# A nanobody against a polymerase beta nucleotidyltransferase domain protein

The target, a polymerase beta nucleotidyltransferase domain-containing protein or one domain of it: MEKDLMSRIKKDFDFLRDKREVKAILLYGSYARNEQNIRSDIDICVVAPKLKTPKEFASLLGEIWRNVDANKYDVRIFEELPLYLKMEVIKNHEIIFSVNPYELSYYFYHYRKIWNDQSVNWFEKK

The starting nanobody: QVQLVESGGGLVQAEGSLRLSCLVSGDVPGLDGMGWYRQAPGKQREFVARILLDGDTFYADSVRGRFTISKDNSKKTLYLQMGSLQPEDTAVYYCRLRGFRIYWGQGTQVTVSS

The two are predicted to dock like this:
Amino acid sequence: MEKDLMSRIKKDFDFLRDKREVKAILLYGSYARNEQNIRSDIDICVVAPKLKTPKEFASLLGEIWRNVDANKYDVRIFEELPLYLKMEVIKNHEIIFSVNPYELSYYFYHYRKIWNDQSVNWFEKK
Amino acid sequence: QVQLVESGGGLVQAEGSLRLSCLVSGDVPGLDGMGWYRQAPGKQREFVARILLDGDTFYADSVRGRFTISKDNSKKTLYLQMGSLQPEDTAVYYCRLRGFRIYWGQGTQVTVSS
């Protein structure tokens, strides 16, 4: 069941592997935590580090929604998320696809550093 | 707080039309899309239509060409214009907003009689 699910997800998102801006595709949320029920959406996060603007995010999302089943999937772009949601993704995910796993790990480490600095500064000001 | 209130449902004859509304109260942090889903008795909830912030629209194959999603930002209202309705369109229709979190309305019943 879980192996079949991962294979299905990889097939459904295979069209993104040819897009140069996409560096990783992650499973996160309840399915990554094994907390899903039969009515849960499958939460997918697409990592595209060079995208910066709402127009760029909407363009990629539009292409994704033209190619994936909205009844199965809820898809987000990592770069568009606020830091706390980025950290939730970083903390608990499965890699569907990654162009370079070492670069992805370094990219995530950057956000972990920002997150830790904010948490320390908040407490130190008290 | 965010509240979504659907309206405009009801009983209509086949080939008829209805317009659903979803009034949004409150701010939705990170709003990036708005849509309609439906659930018929005994079936799973299914996607109907979505509109992105840039105005791009997407439809389930079963409703393409018959339904039109739109929004009015000044009224904070999402619409679904439903035409050429068939008995298979009978369902509870829900509006859904996606921001940093997901928000669902309570639903409005649409019943299409033969």
């Amino acid at each position: 069941m879980e192996k079949d699910l991962m294979s299905r997800i990889k097939k459904d998102f295979d069209f993104l592997r040819d897009k140069r801006e996409v560096k990783a595709i992650l499973l996160y949320g309840s399915y990554a935590r094994n907390e899903q029920n039969i009515r849960s959406d499958i939460d997918i996060c697409v990592v595209a580090p060079k995208l910066k603007t709402p127009k760029e995010f909407a363009s990629l999302l539009g292409e994704i929604w033209r190619n994936v089943d909205a009844n199965k999937y809820d898809v987000r772009i990592f770069e568009e998320l606020p830091l706390y949601l980025k950290m939730e993704v970083i903390k608990n995910h499965e890699i569907i696809f990654s162009v370079n796993p070492y670069e992805l790990s370094y990219y995530f480490y950057h956000y972990r550093k920002i997150w830790n600095d904010q948490s320390v500064n908040w407490f130190e000001k008290k | 707080q965010v509240q979504l209130v659907e309206s405009g449902g009801g009983l209509v004859q086949a080939e008829g039309s209805l317009r659903l509304s979803c009034l949004v109260s409150g701010d939705v942090p990170g709003l990036d899309g708005m849509g309609w889903y439906r659930q018929a008795p005994g079936k799973q909830r299914e996607f109907v239509a979505r509109i992105l912030l840039d105005g791009d629209t997407f439809y389930a194959d079963s409703v393409r060409g018959r339904f039109t999603i739109s929004k009015d930002n000044s009224k904070k209202t999402l619409y679904l214009q439903m035409g050429s309705l068939q008995p298979e369109d009978t369902a509870v229709y829900y509006c859904r907003l996606r921001g940093f979190r997901i928000y669902w309305g309570q639903g409005t019943q649409v019943t299409v009689s033969s």

The site spans the target's helical residues from P54 to W65, a strand carrying D74, V75 and R76, and the nearby E80, P82, Y84 and L85. Numbering is sequential along each chain, with no antibody scheme. All structures and outcomes here are computed, not measured.

Mutations are always in the binder. Each variant is compared with the template, the best design up to that point.

## R98Y/G99D/F100W

In CDR3, R98 forms a salt bridge with target D74 and hydrogen-bonds to the backbone of V75. G99 and F100 make backbone hydrogen bonds to target R76, and F100 also rests against P82 and L85. The variant ranks worse, and its position on the target is uncertain. Losing the salt bridge may contribute, but the three effects cannot be separated.

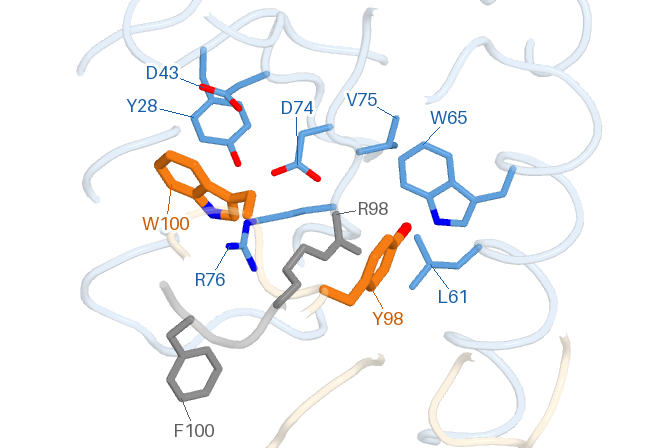
F100W and R98Y near target D74, V75 and R76, with old side chains gray, new ones orange and target residues blue. Here and below, any dashes link polar atoms that lie close in one sampled model; the text counts only contacts that most of the models share.

## L52Y

L52, in CDR2, only brushes target A58, L61, G62 and W65. Tyrosine here ranks worse. No reliable complex emerges, perhaps because the ring fits poorly with the surrounding loop as it stands.

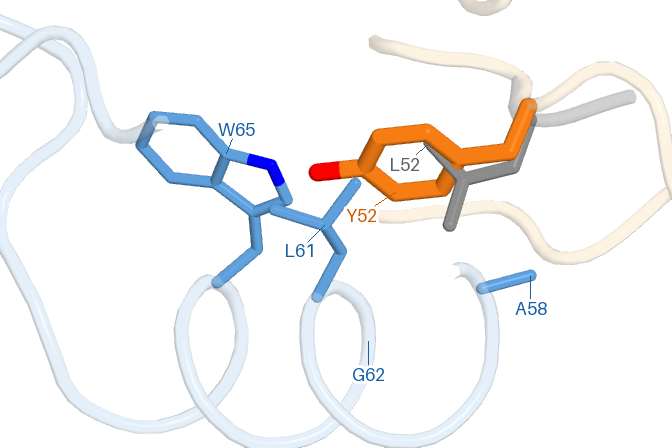
L52Y beside target A58, L61, G62 and W65.

## D54F

D54, also in CDR2, grazes target A58. With phenylalanine the design ranks far better and becomes the template. The ring lies against target P54, K55 and A58, although binder D56 loses its salt bridge to target R66. This largely nonpolar stretch of helix probably suits an aromatic ring better than a carboxylate, which is costly to strip of water.

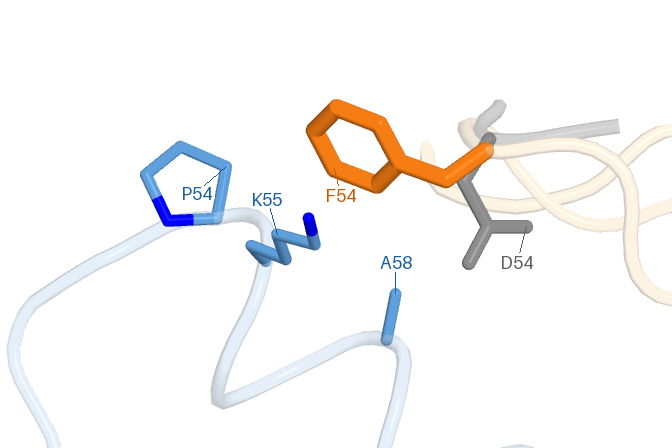
D54F with target P54, K55 and A58.

## L52G

In the new template, L52 sits against target L61 and W65. Replacing it with glycine ranks far worse and leaves the binding mode unresolved. Glycine presumably removes useful nonpolar contact and loosens the loop.

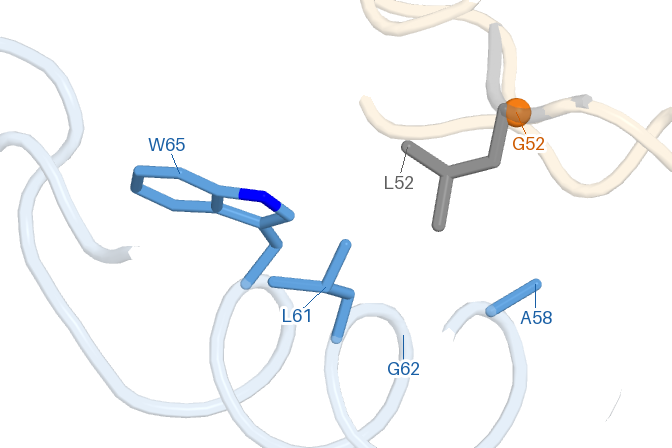
L52G near target L61 and W65.

## L52F/D56Q/F58M

L52 touches target L61 and W65, D56 just reaches R66, and F58 covers G62, W65 and R66. The combination ranks far worse, with no dependable placement. Two side chains facing target W65 change at once, which may spoil the fit there.

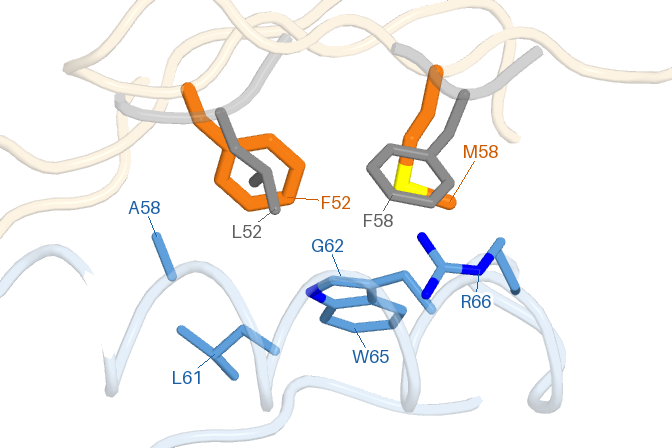
L52F and F58M facing target L61, G62, W65 and R66.

## D32R/R50S/F58T

D32, in CDR1, contacts target L61 and lies near the like-charged E80. R50 and F58 both lean on target W65. This variant ranks far worse, and the model cannot settle on a complex. The shorter serine and threonine may leave W65 uncovered, obscuring any benefit from reversing the charge near E80.

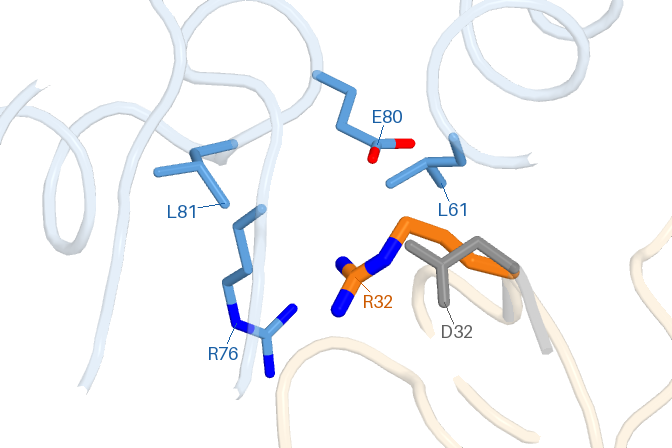
D32R near target L61, R76 and E80.

## D32N/F54I/F58M

These mutations replace the acid near target E80, the ring on target P54, K55 and A58, and the ring on G62, W65 and R66. The result ranks far worse and has no trustworthy pose. Removing both aromatic faces from the helix is a plausible cause, though no mutation is isolated.

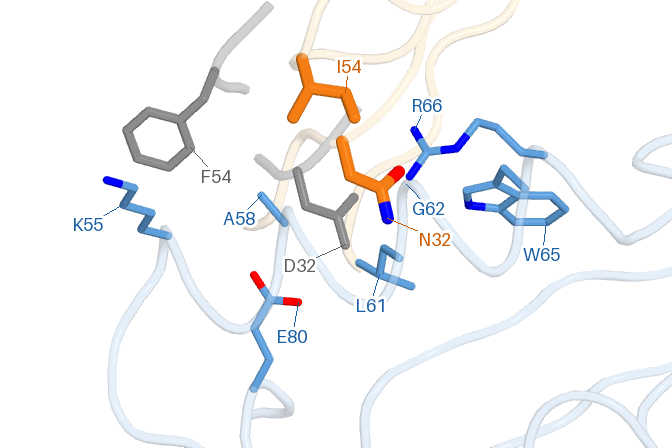
F54I and D32N with target K55, A58, L61 and E80.

## L52Y with F54 in place

Tyrosine again replaces L52, which now has firmer contact with target L61 and W65. The variant ranks far worse, again without a clear pose. F54 is evidently not enough to make this loop accept the tyrosine.

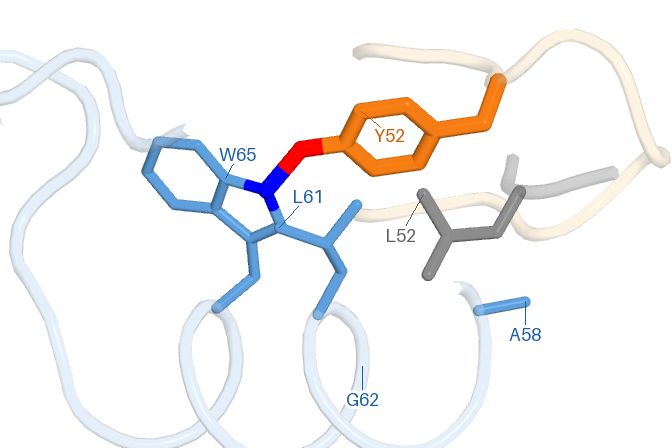
L52Y against target L61 and W65.

## G99D

G99 hydrogen-bonds through its backbone to target R76. Aspartate ranks far worse, and the docking becomes uncertain. An acid beside arginine looks attractive, but in this pose the backbone contact may need glycine's small size or flexibility.

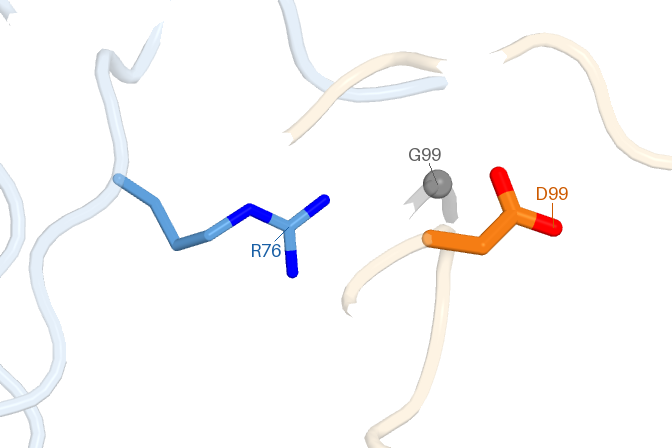
G99D next to target R76.

## L52Y/L53S/D56A

L52 contacts target L61 and W65, L53 has no lasting partner, and D56 skims R66. Changed together, they give a variant that ranks better and takes over as template.

The binder shifts on the target. Y52 lies against target L61 and R76 and hydrogen-bonds to W65 and the backbone of V75. S53 hydrogen-bonds to target E80, and A56 meets A58. Binder P29 and D32 reach target Y84 and P82, respectively, and R50 replaces R98 in a salt bridge to target D74. F54 gives up target K55, and F58 gives up R66.

Since L52Y alone ranks worse in both earlier settings, the smaller neighbors probably permit a pose in which both its ring and hydroxyl find partners. The gain belongs to the three mutations together.

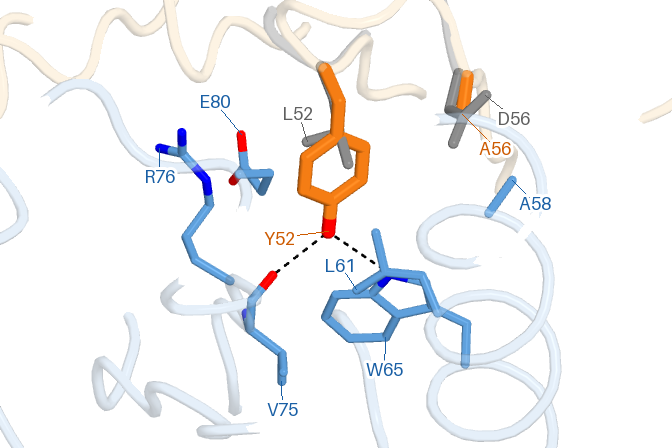
L52Y and D56A with target A58, L61, W65, V75 and R76, the old binder laid onto the new pose.

## F100L

In the shifted pose, F100 rests on target Y84. Leucine ranks about the same, so the template stays. It touches target Y84 and E88, while binder R98 loses contact with target L85. An aromatic ring seems unnecessary here.

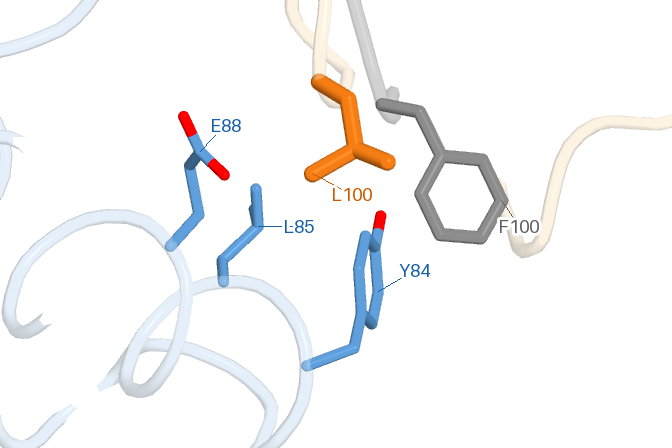
F100L near target Y84, L85 and E88.

## F100H

Histidine replaces the same ring on target Y84. The ranking hardly moves. H100 keeps that contact and hydrogen-bonds to target E88, but binder R101 moves away from both its salt-bridge partner, target E35, and the like-charged R33. The changes may cancel.

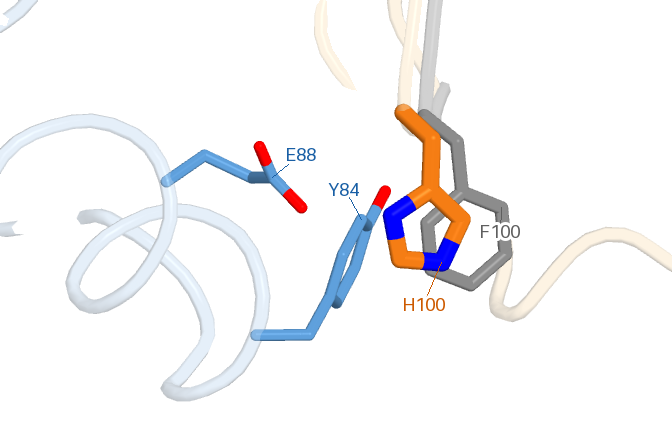
F100H with target Y84 and E88.

## R101Y

R101, in CDR3, pairs with target E35 while sitting close to the positive R33. Tyrosine ranks level with the template. It only grazes R33, and binder R98 loses target L85. Attraction and repulsion vanish together, which may explain the indifference.

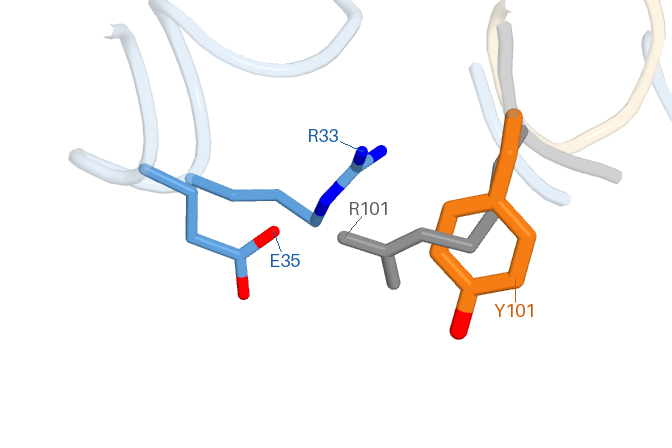
R101Y near target R33 and E35.

## G99D in the shifted pose

G99 now makes only glancing contact with target Y84 and L85. This time aspartate ranks about the same. D99 touches and hydrogen-bonds to target Y84, and F100 reaches target E88, while R98 loses L85 and R101 leaves R33 and E35. The position probably tolerates a side chain because its backbone no longer holds target R76.

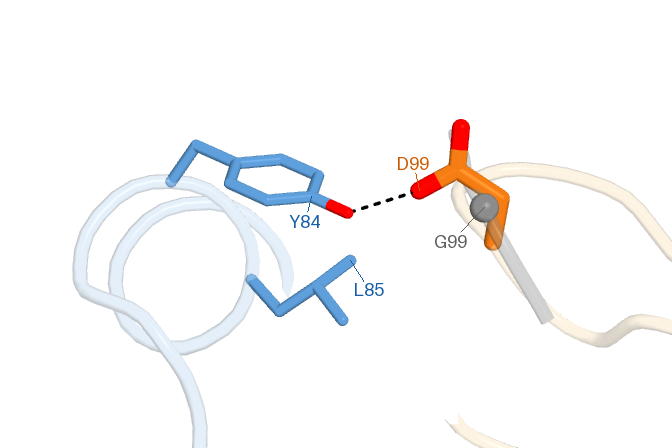
G99D beside target Y84 and L85.

## G30S/G33T/G99D

In CDR1, G30 has no regular partner and G33 brushes target R76, while G99 skims Y84 and L85. Replacing all three leaves the ranking essentially unchanged. T33 and D99 hydrogen-bond to target R76 and Y84, respectively, and S30 grazes Y84. Losses may offset these gains: binder D32, R96 and R98 part from target P82, D43 and Y28.

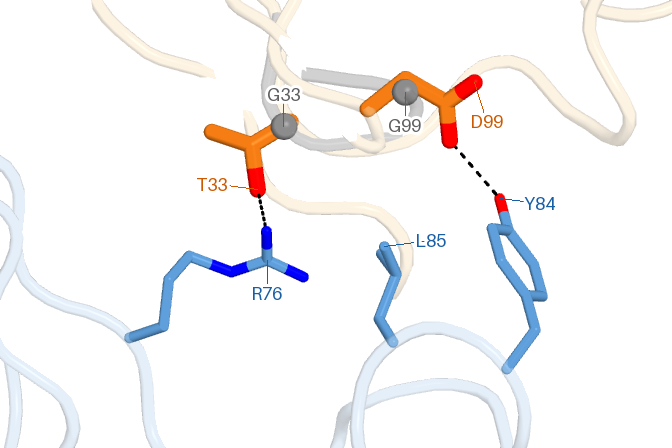
G99D and G33T with target R76, Y84 and L85.

## G33T

Here only G33, at the edge of target R76, changes. The variant ranks neither better nor worse. Threonine again hydrogen-bonds to R76, but binder P29, R96 and R98 lose target Y84, D43 and L85. The new bond appears to be a trade for existing contacts.

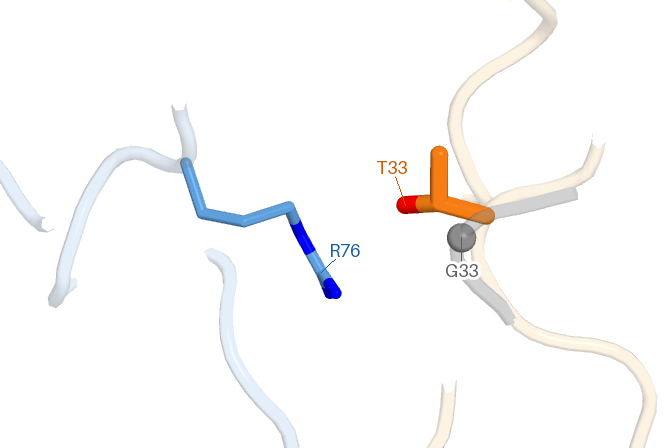
G33T next to target R76.

## F54Y

F54 now nestles among target P54, F57, A58, L61 and E80. Adding a hydroxyl ranks worse. Y54 keeps P54, F57 and E80 but loses A58 and L61. Binder D32 also leaves target P82, and R101 leaves R33 and E35. The polar tip probably keeps the ring from seating fully in this mostly hydrophobic patch.

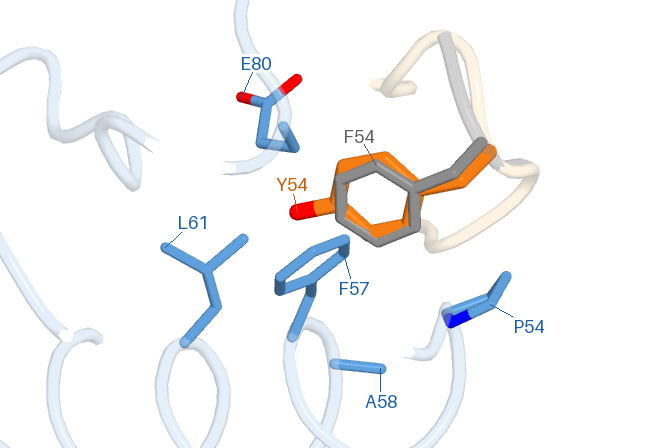
F54Y among target P54, F57, A58, L61 and E80.

## D32I/A56L/G99M

D32 forms a salt bridge with target R76 and touches P82, despite the nearby E80. A56 contacts target A58, and G99 brushes Y84 and L85. The more hydrophobic variant ranks far worse. I32 touches target P82 and L85, L56 reaches A58 and L61, and M99 grazes L85, but the bridge to R76 is gone and binder R98 loses target Y28. The added nonpolar contact may not repay the lost charge pair, although no single mutation can be blamed.

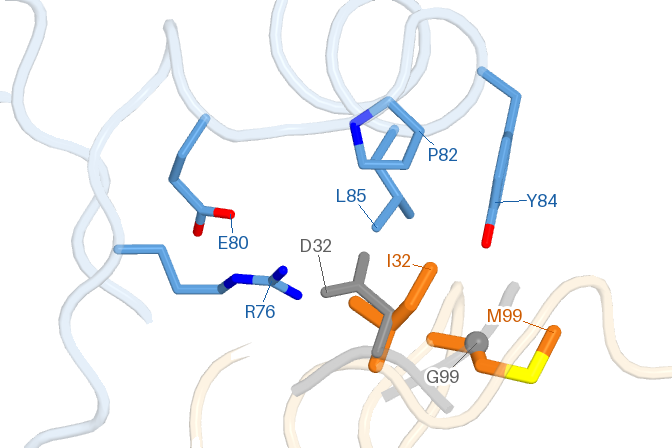
D32I and G99M near target R76, E80, P82, Y84 and L85.

## The final design

The best design carries L52Y/L53S/D54F/D56A, all in CDR2. It ranks far better than the start, and its interface is predicted with confidence.

Its sequence: QVQLVESGGGLVQAEGSLRLSCLVSGDVPGLDGMGWYRQAPGKQREFVARIYSFGATFYADSVRGRFTISKDNSKKTLYLQMGSLQPEDTAVYYCRLRGFRIYWGQGTQVTVSS

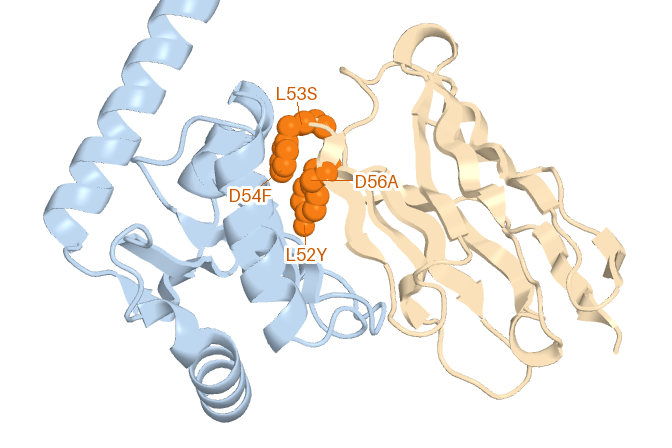
The final complex, target pale blue and binder pale orange, with side chains that differ from the start as orange spheres.

## What the target wants

The predictions favor aromatic cover for the target's helix from P54 to W65. The clearest case is binder position 54, where phenylalanine outranks both aspartate and tyrosine. Binder F58 covers target L61, G62 and W65, and is best kept, though it is only ever replaced alongside other residues. Tyrosine at binder 52 links the helix to the V75 backbone, but is favored only together with the small S53 and A56.

Around this core, the modelled interface pairs charges: binder R50, R96 and R98 meet the acidic group of target D41, D43 and D74, and binder D32 meets target R76. In the final pose, binder positions 33 and 99 to 101 accept the substitutions tried without gain, apart from the unresolved case of G99M.

The predictions argue against glycine or an unaccompanied tyrosine at 52, a hydroxyl on the ring at 54, and exchanging the charged and small residues at 32, 56 and 99 for hydrophobic ones all at once. An extra hydrogen bond at the rim is not expected to strengthen binding when it displaces other contacts.